# Substitutions in an antibody against a Tsukamurella lipoprotein

Target, an LppP/LprE family lipoprotein from Tsukamurella, or possibly one domain of it: MGGSVDCTLNWVALGIHGTVSSPRQVLLFDHRKFAGTPTKKANAYTSVVGSSGPGQITVRFKWLAPSDPNAAPSGRADVRFQLMPQSPPRPLDPIPAPVAD

Starting antibody Fv: VH: EVQLQESGPSLVKPSQTLSLTCSVTGDSITSHFWSWIRKFPGNKLEYMGYIYYTGYIYYHPSLKSRISITRDTSKNQYYLQLNSVTTEDTATYYCASDFGGVWGAGTTVTVSS VL: DIVLTQSPATLSVTPGDSVSLSCRASQSVINILHWYQQKSHESPRLLIKYASTRASGIPSRFSGSGSGTDFTLSINSVETEDFGMYFCQQQYNGPYTFGGGTKLEIK

Structure prediction before any mutation:
Amino acid sequence: MGGSVDCTLNWVALGIHGTVSSPRQVLLFDHRKFAGTPTKKANAYTSVVGSSGPGQITVRFKWLAPSDPNAAPSGRADVRFQLMPQSPPRPLDPIPAPVAD
Amino acid sequence: EVQLQESGPSLVKPSQTLSLTCSVTGDSITSHFWSWIRKFPGNKLEYMGYIYYTGYIYYHPSLKSRISITRDTSKNQYYLQLNSVTTEDTATYYCASDFGGVWGAGTTVTVSS
Amino acid sequence: DIVLTQSPATLSVTPGDSVSLSCRASQSVINILHWYQQKSHESPRLLIKYASTRASGIPSRFSGSGSGTDFTLSINSVETEDFGMYFCQQQYNGPYTFGGGTKLEIK
Repeated sequence: MGGSVDCTLNWVALGIHGTVSSPRQVLLFDHRKFAGTPTKKANAYTSVVGSSGPGQITVRFKWLAPSDPNAAPSGRADVRFQLMPQSPPRPLDPIPAPVAD
Repeated sequence: EVQLQESGPSLVKPSQTLSLTCSVTGDSITSHFWSWIRKFPGNKLEYMGYIYYTGYIYYHPSLKSRISITRDTSKNQYYLQLNSVTTEDTATYYCASDFGGVWGAGTTVTVSS
Repeated sequence: DIVLTQSPATLSVTPGDSVSLSCRASQSVINILHWYQQKSHESPRLLIKYASTRASGIPSRFSGSGSGTDFTLSINSVETEDFGMYFCQQQYNGPYTFGGGTKLEIK
């Protein structure tokens, strides 16, 4: 678990059956109140890689391109999420189509 | 490239429901958040609401009792319904992608008897 | 509601002039402030997102600055295609609001 540099947008990562390729989901919290998830579906290889400012975290998505080995996804995008006062955390970067719902 | 096109009636009588369709090409409506915005006579813009890629919906508080935004992912379309319209709802209505900054051409709707 | 006040309402310039357009918010919107251009008979076009990031395909003569409550759109060396309306918009706190606009017109 972790949070933004100001501890206002917090997260818990959950895996189903703990392998590197298993589906993962990130639960997002406004302080301690559940605020949603970055994507509706769980996606393998998903991680939180840091915070670039107050109320902001960066989620790293990865996905398998055709012919990728399971341990070496070549698809990658970082998406920043911003805590919002009265709505779910807002992605500031595009959600990649392979990980979108 | 993403393109949006509004369609619907240009004239609606007071107390009726305004229904508009936004047809999206070049991307899936499950990838962004999709908005309705209107421009009143006199150039004032109002952000009416959006539907998020996760299905979360936001409505402008002043419209909340009479607005509905829905989508049909199989048609790649999303919709605006505004109930109980008055002449004050006369405006040019736009659909827009807020991530790509792409707006439709707009459709002018007049509410009059 | 967060009120966005744009000034000036009208700005008359000659092509080649450099200009700055102001947007002031009634309360902080951090950096969630966008700039749009709308020419006659066209849809709005996103110029600057998140106060300072140019949208894809926007010429480098457009730039944005500011945070909190005071924001500026700058156009270095105005070109004939730049004449039209300019709006700021905040998407930080609902209801999301637009400024009243600045008309950039030829002198």

The site centres on a proline-rich target loop running from M84 to I95, with P38 nearby. H: and L: mark the antibody's heavy and light chains, each numbered sequentially; unprefixed residues belong to the target. Each candidate is compared with the template, the best design so far. All structures and binding effects are computed estimates, untested by experiment.

## H:Y56->W + L:I30->S

Does this pair enhance binding to the target?

Prediction: No, it greatly reduces binding.

In the template, H:Y56 of CDR-H2 rests on S87 and P88, while L:I30 of CDR-L1 grazes Q82. The candidate has no reliable pose, so neither tryptophan's bulk nor serine's smaller, polar side chain can be singled out.

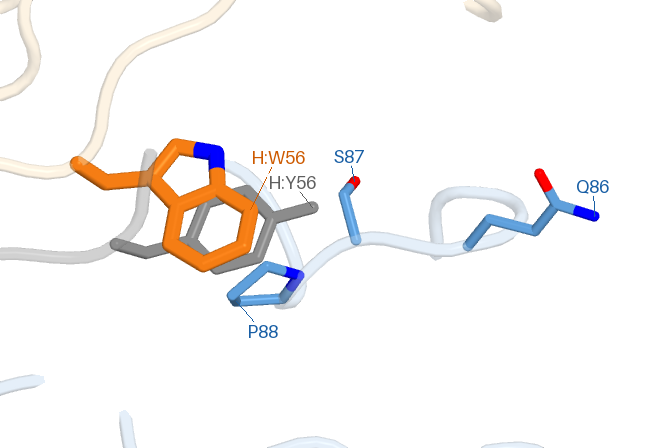
H:Y56->W beside Q86, S87 and P88, with the old side chain gray, the new one orange and target residues blue. Throughout, dashed lines are the polar contacts of just the one model drawn; the description keeps to bonds found in a majority of the models.

## H:Y52->F + L:Y92->I

In which direction do these substitutions shift affinity?

Prediction: Downward; affinity likely drops sharply.

H:Y52 hydrogen-bonds to the P89 backbone and lies against P91, and L:Y92 of CDR-L3 covers P85. The pair removes a hydroxyl at the first position and an aromatic ring at the second, but no dependable structure shows which matters.

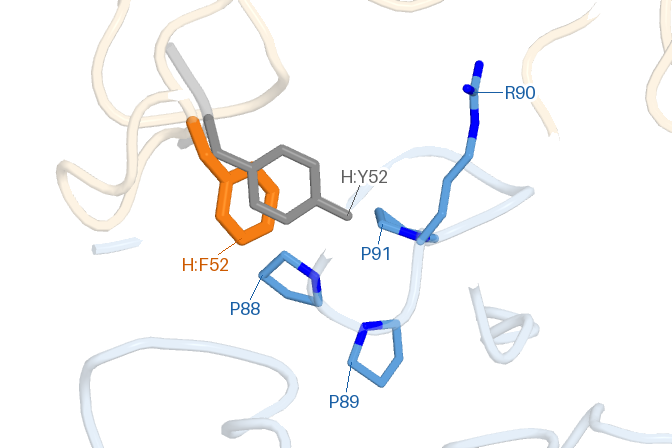
H:Y52->F overlaid on the template's pose, near P89, R90 and P91.

## L:I30->R + L:G94->Q + L:Y96->F

Do these substitutions weaken the interaction?

Prediction: Yes, they weaken it severely.

The original residues make only glancing contacts: L:I30 with Q82, L:G94 with Q86, and L:Y96 with M84 and S87. These do little to explain the loss, and the candidate cannot be placed with confidence.

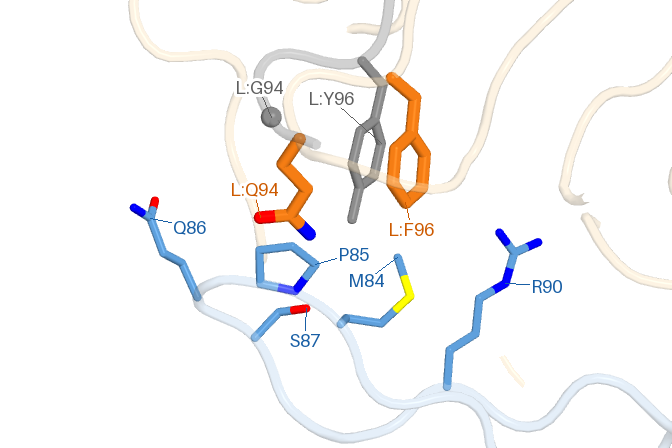
L:Y96->F and L:G94->Q near M84, Q86, S87 and R90.

## H:Y56->M + L:Y96->W

For binding, is this candidate an upgrade or a downgrade?

Prediction: A downgrade.

A flexible chain replaces the ring on S87 and P88, and a larger ring replaces the one near M84 and S87. Crowding by tryptophan is possible, but the pose is too uncertain to tell.

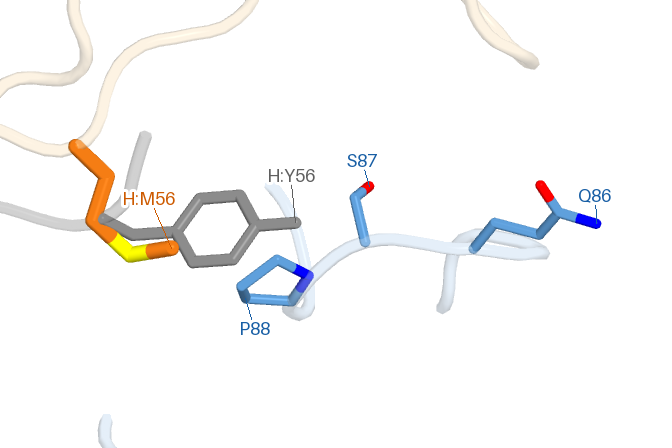
H:Y56->M beside Q86, S87 and P88.

## L:G94->E

True or false: L:G94->E would outperform the template.

Prediction: True, it would outperform it.

Glycine only brushes Q86, whereas glutamate packs against it and forms a backbone hydrogen bond. This apparently outweighs the packing lost between H:F99 and both L92 and D93, and between L:Q91 and R90. The candidate becomes the template.

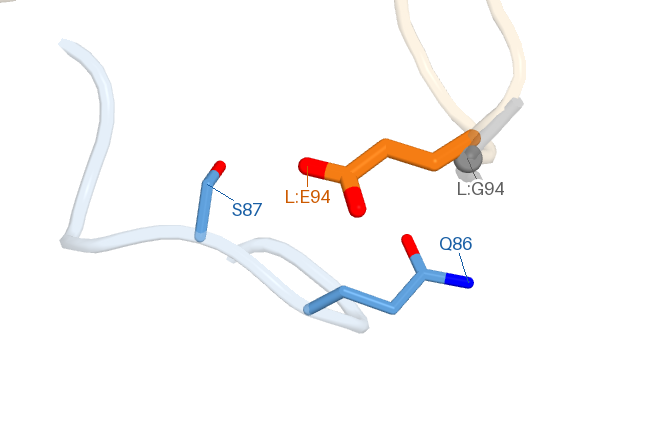
L:G94->E next to Q86 and S87.

## H:F33->Y + H:Y53->T + L:Y50->M

How would you describe the impact of this trio on binding?

Prediction: Strongly negative, most likely.

H:F33 lies against R90, L:Y50 against L92, and H:Y53 against P38, P91 and I95, with a hydrogen bond to the P38 backbone. Removing two rings and making the third more polar plausibly undermines these contacts, though no trustworthy pose emerges.

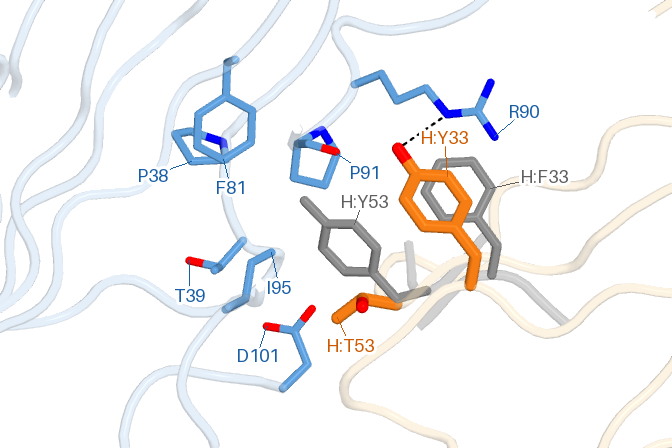
H:Y53->T and H:F33->Y among P38, R90, P91 and I95.

## H:Y52->D + L:N93->Y

Does this pair enhance binding?

Prediction: Yes, it enhances binding.

H:D52 makes no lasting contact, giving up tyrosine's packing on P88 and P91 and its bond to the P89 backbone, so that tyrosine is dispensable here. L:Y93 trades asparagine's hydrogen bond with Q86 for packing on P85, and H:Y53 gains contact with T39. Aromatic rings sit well on proline, which may explain the gain, although neither substitution is tested alone. Both carry forward.

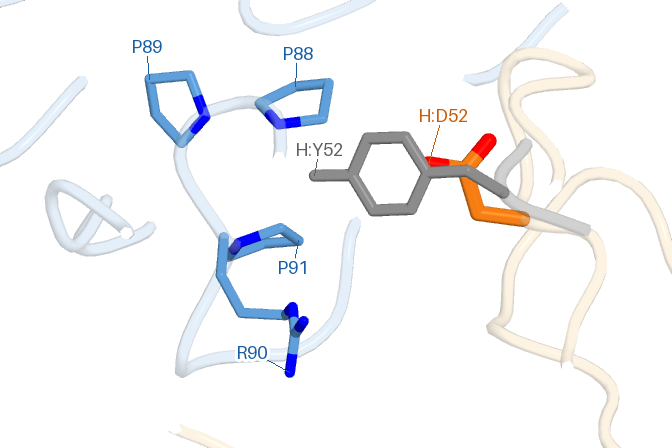
H:Y52->D near P88, P89, R90 and P91.

## H:Y50->I + L:Y92->R

Which way do these substitutions move affinity?

Prediction: Downward; affinity likely falls steeply.

H:Y50 just reaches S87 and R90, while L:Y92 covers M84 and P85. Again, a candidate lacking the L:Y92 ring finds no convincing pose. This nonpolar patch may prefer an aromatic partner, but both tests include another substitution.

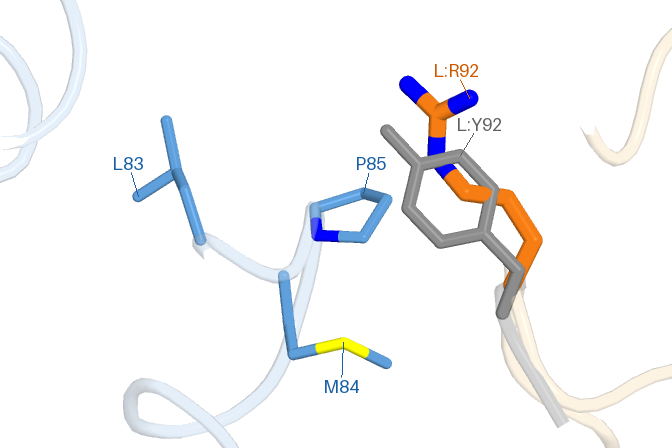
L:Y92->R overlaid on the template's pose, near L83, M84 and P85.

## H:S31->G + H:F99->I + L:Y96->F

Do these substitutions weaken the interaction?

Prediction: No, it is essentially unaffected.

H:G31 keeps only a faint contact with A100. In CDR-H3, H:I99 loses phenylalanine's packing on R90, and L:F96 lacks the hydroxyl that bonded to that arginine. Neither R90 contact seems essential in this template, which stays in place.

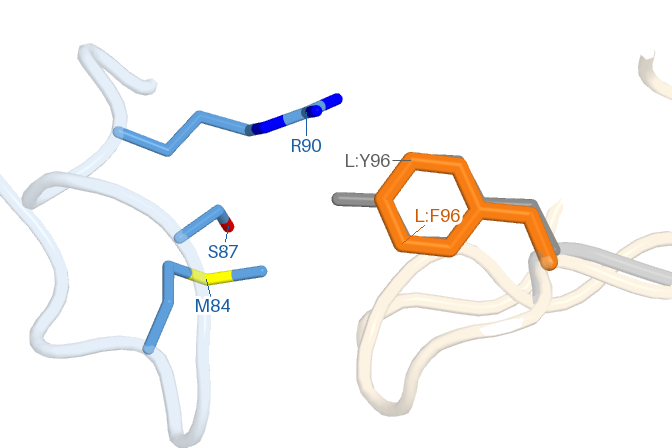
L:Y96->F near M84, S87 and R90.

## H:H32->N + H:Y56->M + L:Y96->N

Is this candidate an upgrade or a downgrade for binding?

Prediction: An upgrade.

The direct contacts shrink: H:M56 keeps P88 but not S87, L:N96 loses the bond to R90, and position H:32 holds no stable contact before or after. Packing of L:I32 on M84 and L:E94 on Q86 also disappears.

Elsewhere, H:D98 forms a salt bridge with R90, H:T54 makes a backbone hydrogen bond with K40, and H:F99 shifts from R90 to P91. This rearrangement may supply the gain, though no single substitution can be credited. All three enter the template.

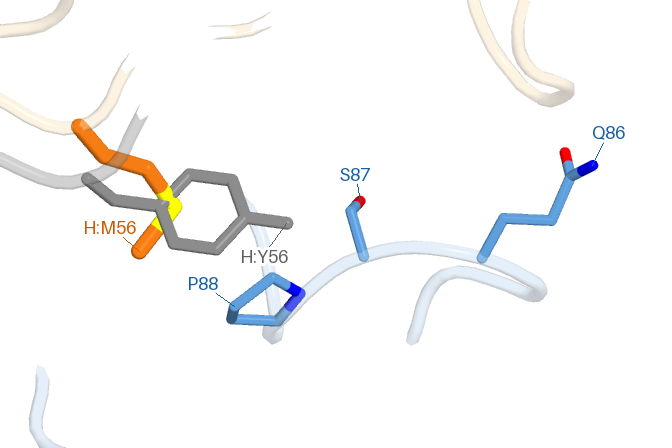
H:Y56->M alongside Q86, S87 and P88.

## H:T30->M + H:Y53->G + L:E94->Y

True or false: this candidate would bind better than the template.

Prediction: False, it would underperform.

Glycine gives up H:Y53's bond to the P38 backbone and its packing on P91 and I95, the likeliest cause. H:M30 loses a marginal contact with A100, while L:Y94 keeps the Q86 backbone bond and adds packing there. The H:T54 bond to K40 and the H:M56 contact with P88 also vanish.

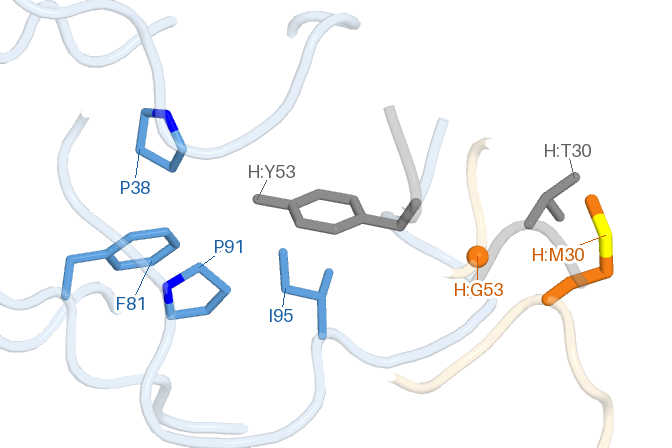
H:Y53->G and H:T30->M with P38, F81, P91 and I95.

## L:E94->Y

What is the impact of L:E94->Y on binding?

Prediction: Negligible, most likely.

Tyrosine preserves the backbone bond to Q86 and packs on Q86 and S87, while H:M56 loses P88. Glutamate's charge therefore seems unnecessary, and the previous candidate's decline points to its heavy-chain substitutions. The template keeps L:E94.

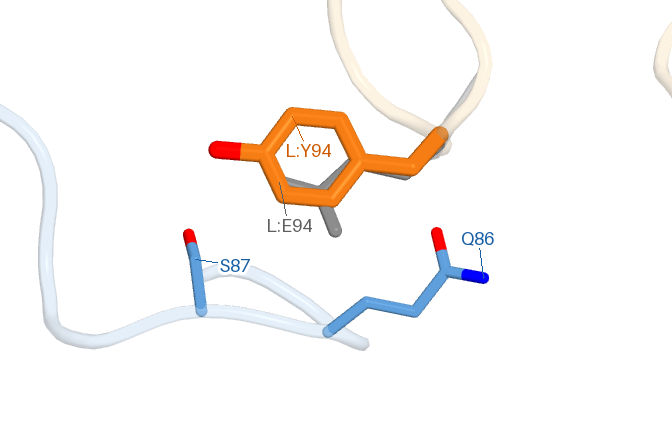
L:E94->Y next to Q86 and S87.

## H:T54->P

Does H:T54->P enhance binding?

Prediction: No, it reduces binding.

Proline retains the backbone hydrogen bond with K40 but loses threonine's packing against it. That loss, or proline's constraint on the shape of CDR-H2, may account for the decline.

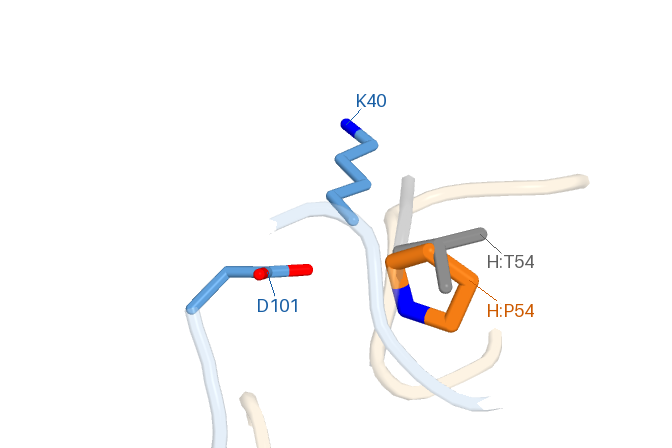
H:T54->P near K40 and D101.

## H:T54->Y + H:D98->Y + H:F99->N

In which direction does this trio shift affinity?

Prediction: Downward; affinity likely drops a long way.

H:Y54 still packs on K40 but hydrogen-bonds to the T37 backbone instead. H:Y98 replaces the R90 salt bridge with a hydrogen bond and packing, and H:N99 abandons the stretch from P91 to P94. H:Y53 loses P91 and H:M56 loses P88. New contacts, H:Y50 with R90 and L:E94 with Q86, apparently cannot offset the lost charge pairing and nonpolar surface.

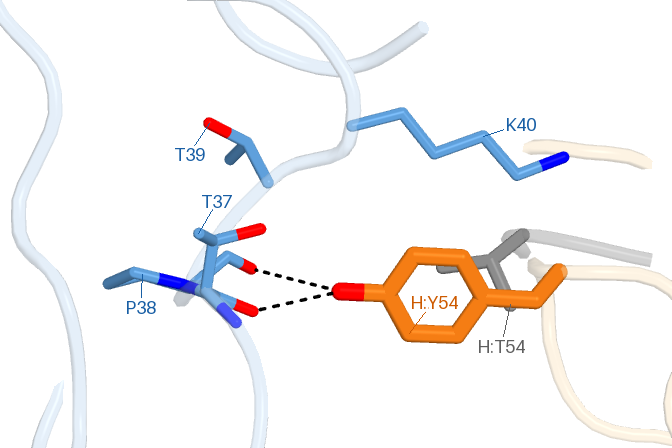
H:T54->Y beside T37, P38, T39 and K40.

## H:F33->Q + L:I30->T + L:Y93->T

Do these substitutions weaken the interaction?

Prediction: Yes, they weaken it greatly.

H:F33 packs on R90 and P91, L:I30 on Q82, and L:Y93 on P85. Smaller, more polar replacements probably cover these surfaces poorly, but without a credible pose their effects cannot be separated.

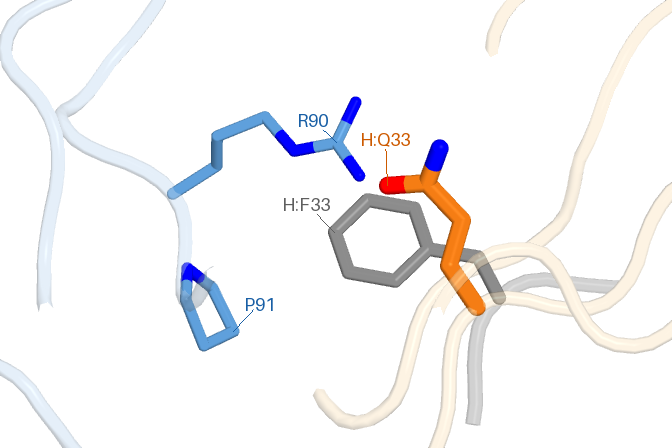
H:F33->Q near R90 and P91.

## What the target wants from a binder

The best design carries H:H32->N + H:Y52->D + H:Y56->M + L:N93->Y + L:G94->E + L:Y96->N. It is predicted to bind far better than the starting antibody, with moderate confidence in the modelled interface.

Final design: VH: EVQLQESGPSLVKPSQTLSLTCSVTGDSITSNFWSWIRKFPGNKLEYMGYIDYTGMIYYHPSLKSRISITRDTSKNQYYLQLNSVTTEDTATYYCASDFGGVWGAGTTVTVSS VL: DIVLTQSPATLSVTPGDSVSLSCRASQSVINILHWYQQKSHESPRLLIKYASTRASGIPSRFSGSGSGTDFTLSINSVETEDFGMYFCQQQYYEPNTFGGGTKLEIK

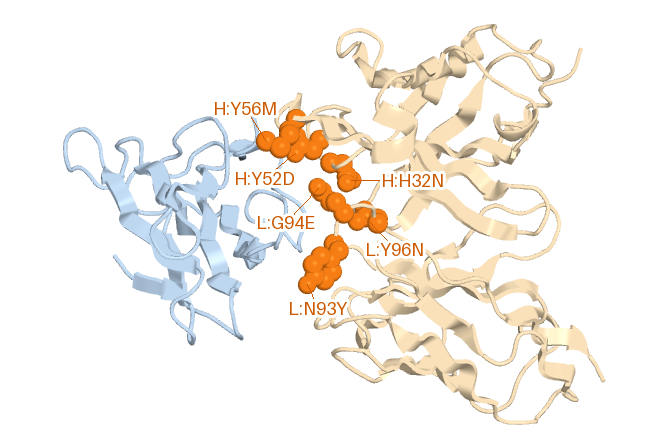
The whole final complex, with the target pale blue, the binder pale orange and side chains that differ from the start as orange spheres.

The predictions favor aromatic rings along the proline-rich loop: H:F33 on R90 and P91, H:Y53 on P91 and I95, H:F99 across P91 to P94, L:Y50 on L92, and L:Y92 and L:Y93 around P85. Nonpolar H:M56 and L:I30 cover P88 and Q82.

The favored polar anchors are acidic H:D98 opposite R90, the H:Y53 bond to the P38 backbone, threonine at H:54 against K40, and a backbone bond from L:94 to Q86, which glutamate and tyrosine both support. Positions H:52 and L:96 can do without tyrosine.

The predictions argue against proline at H:54 and, less directly, against stripping the rings from H:33, H:53 or L:92, or replacing H:D98 and H:F99 together. Those latter cautions come from combined substitutions, so each position's share remains uncertain.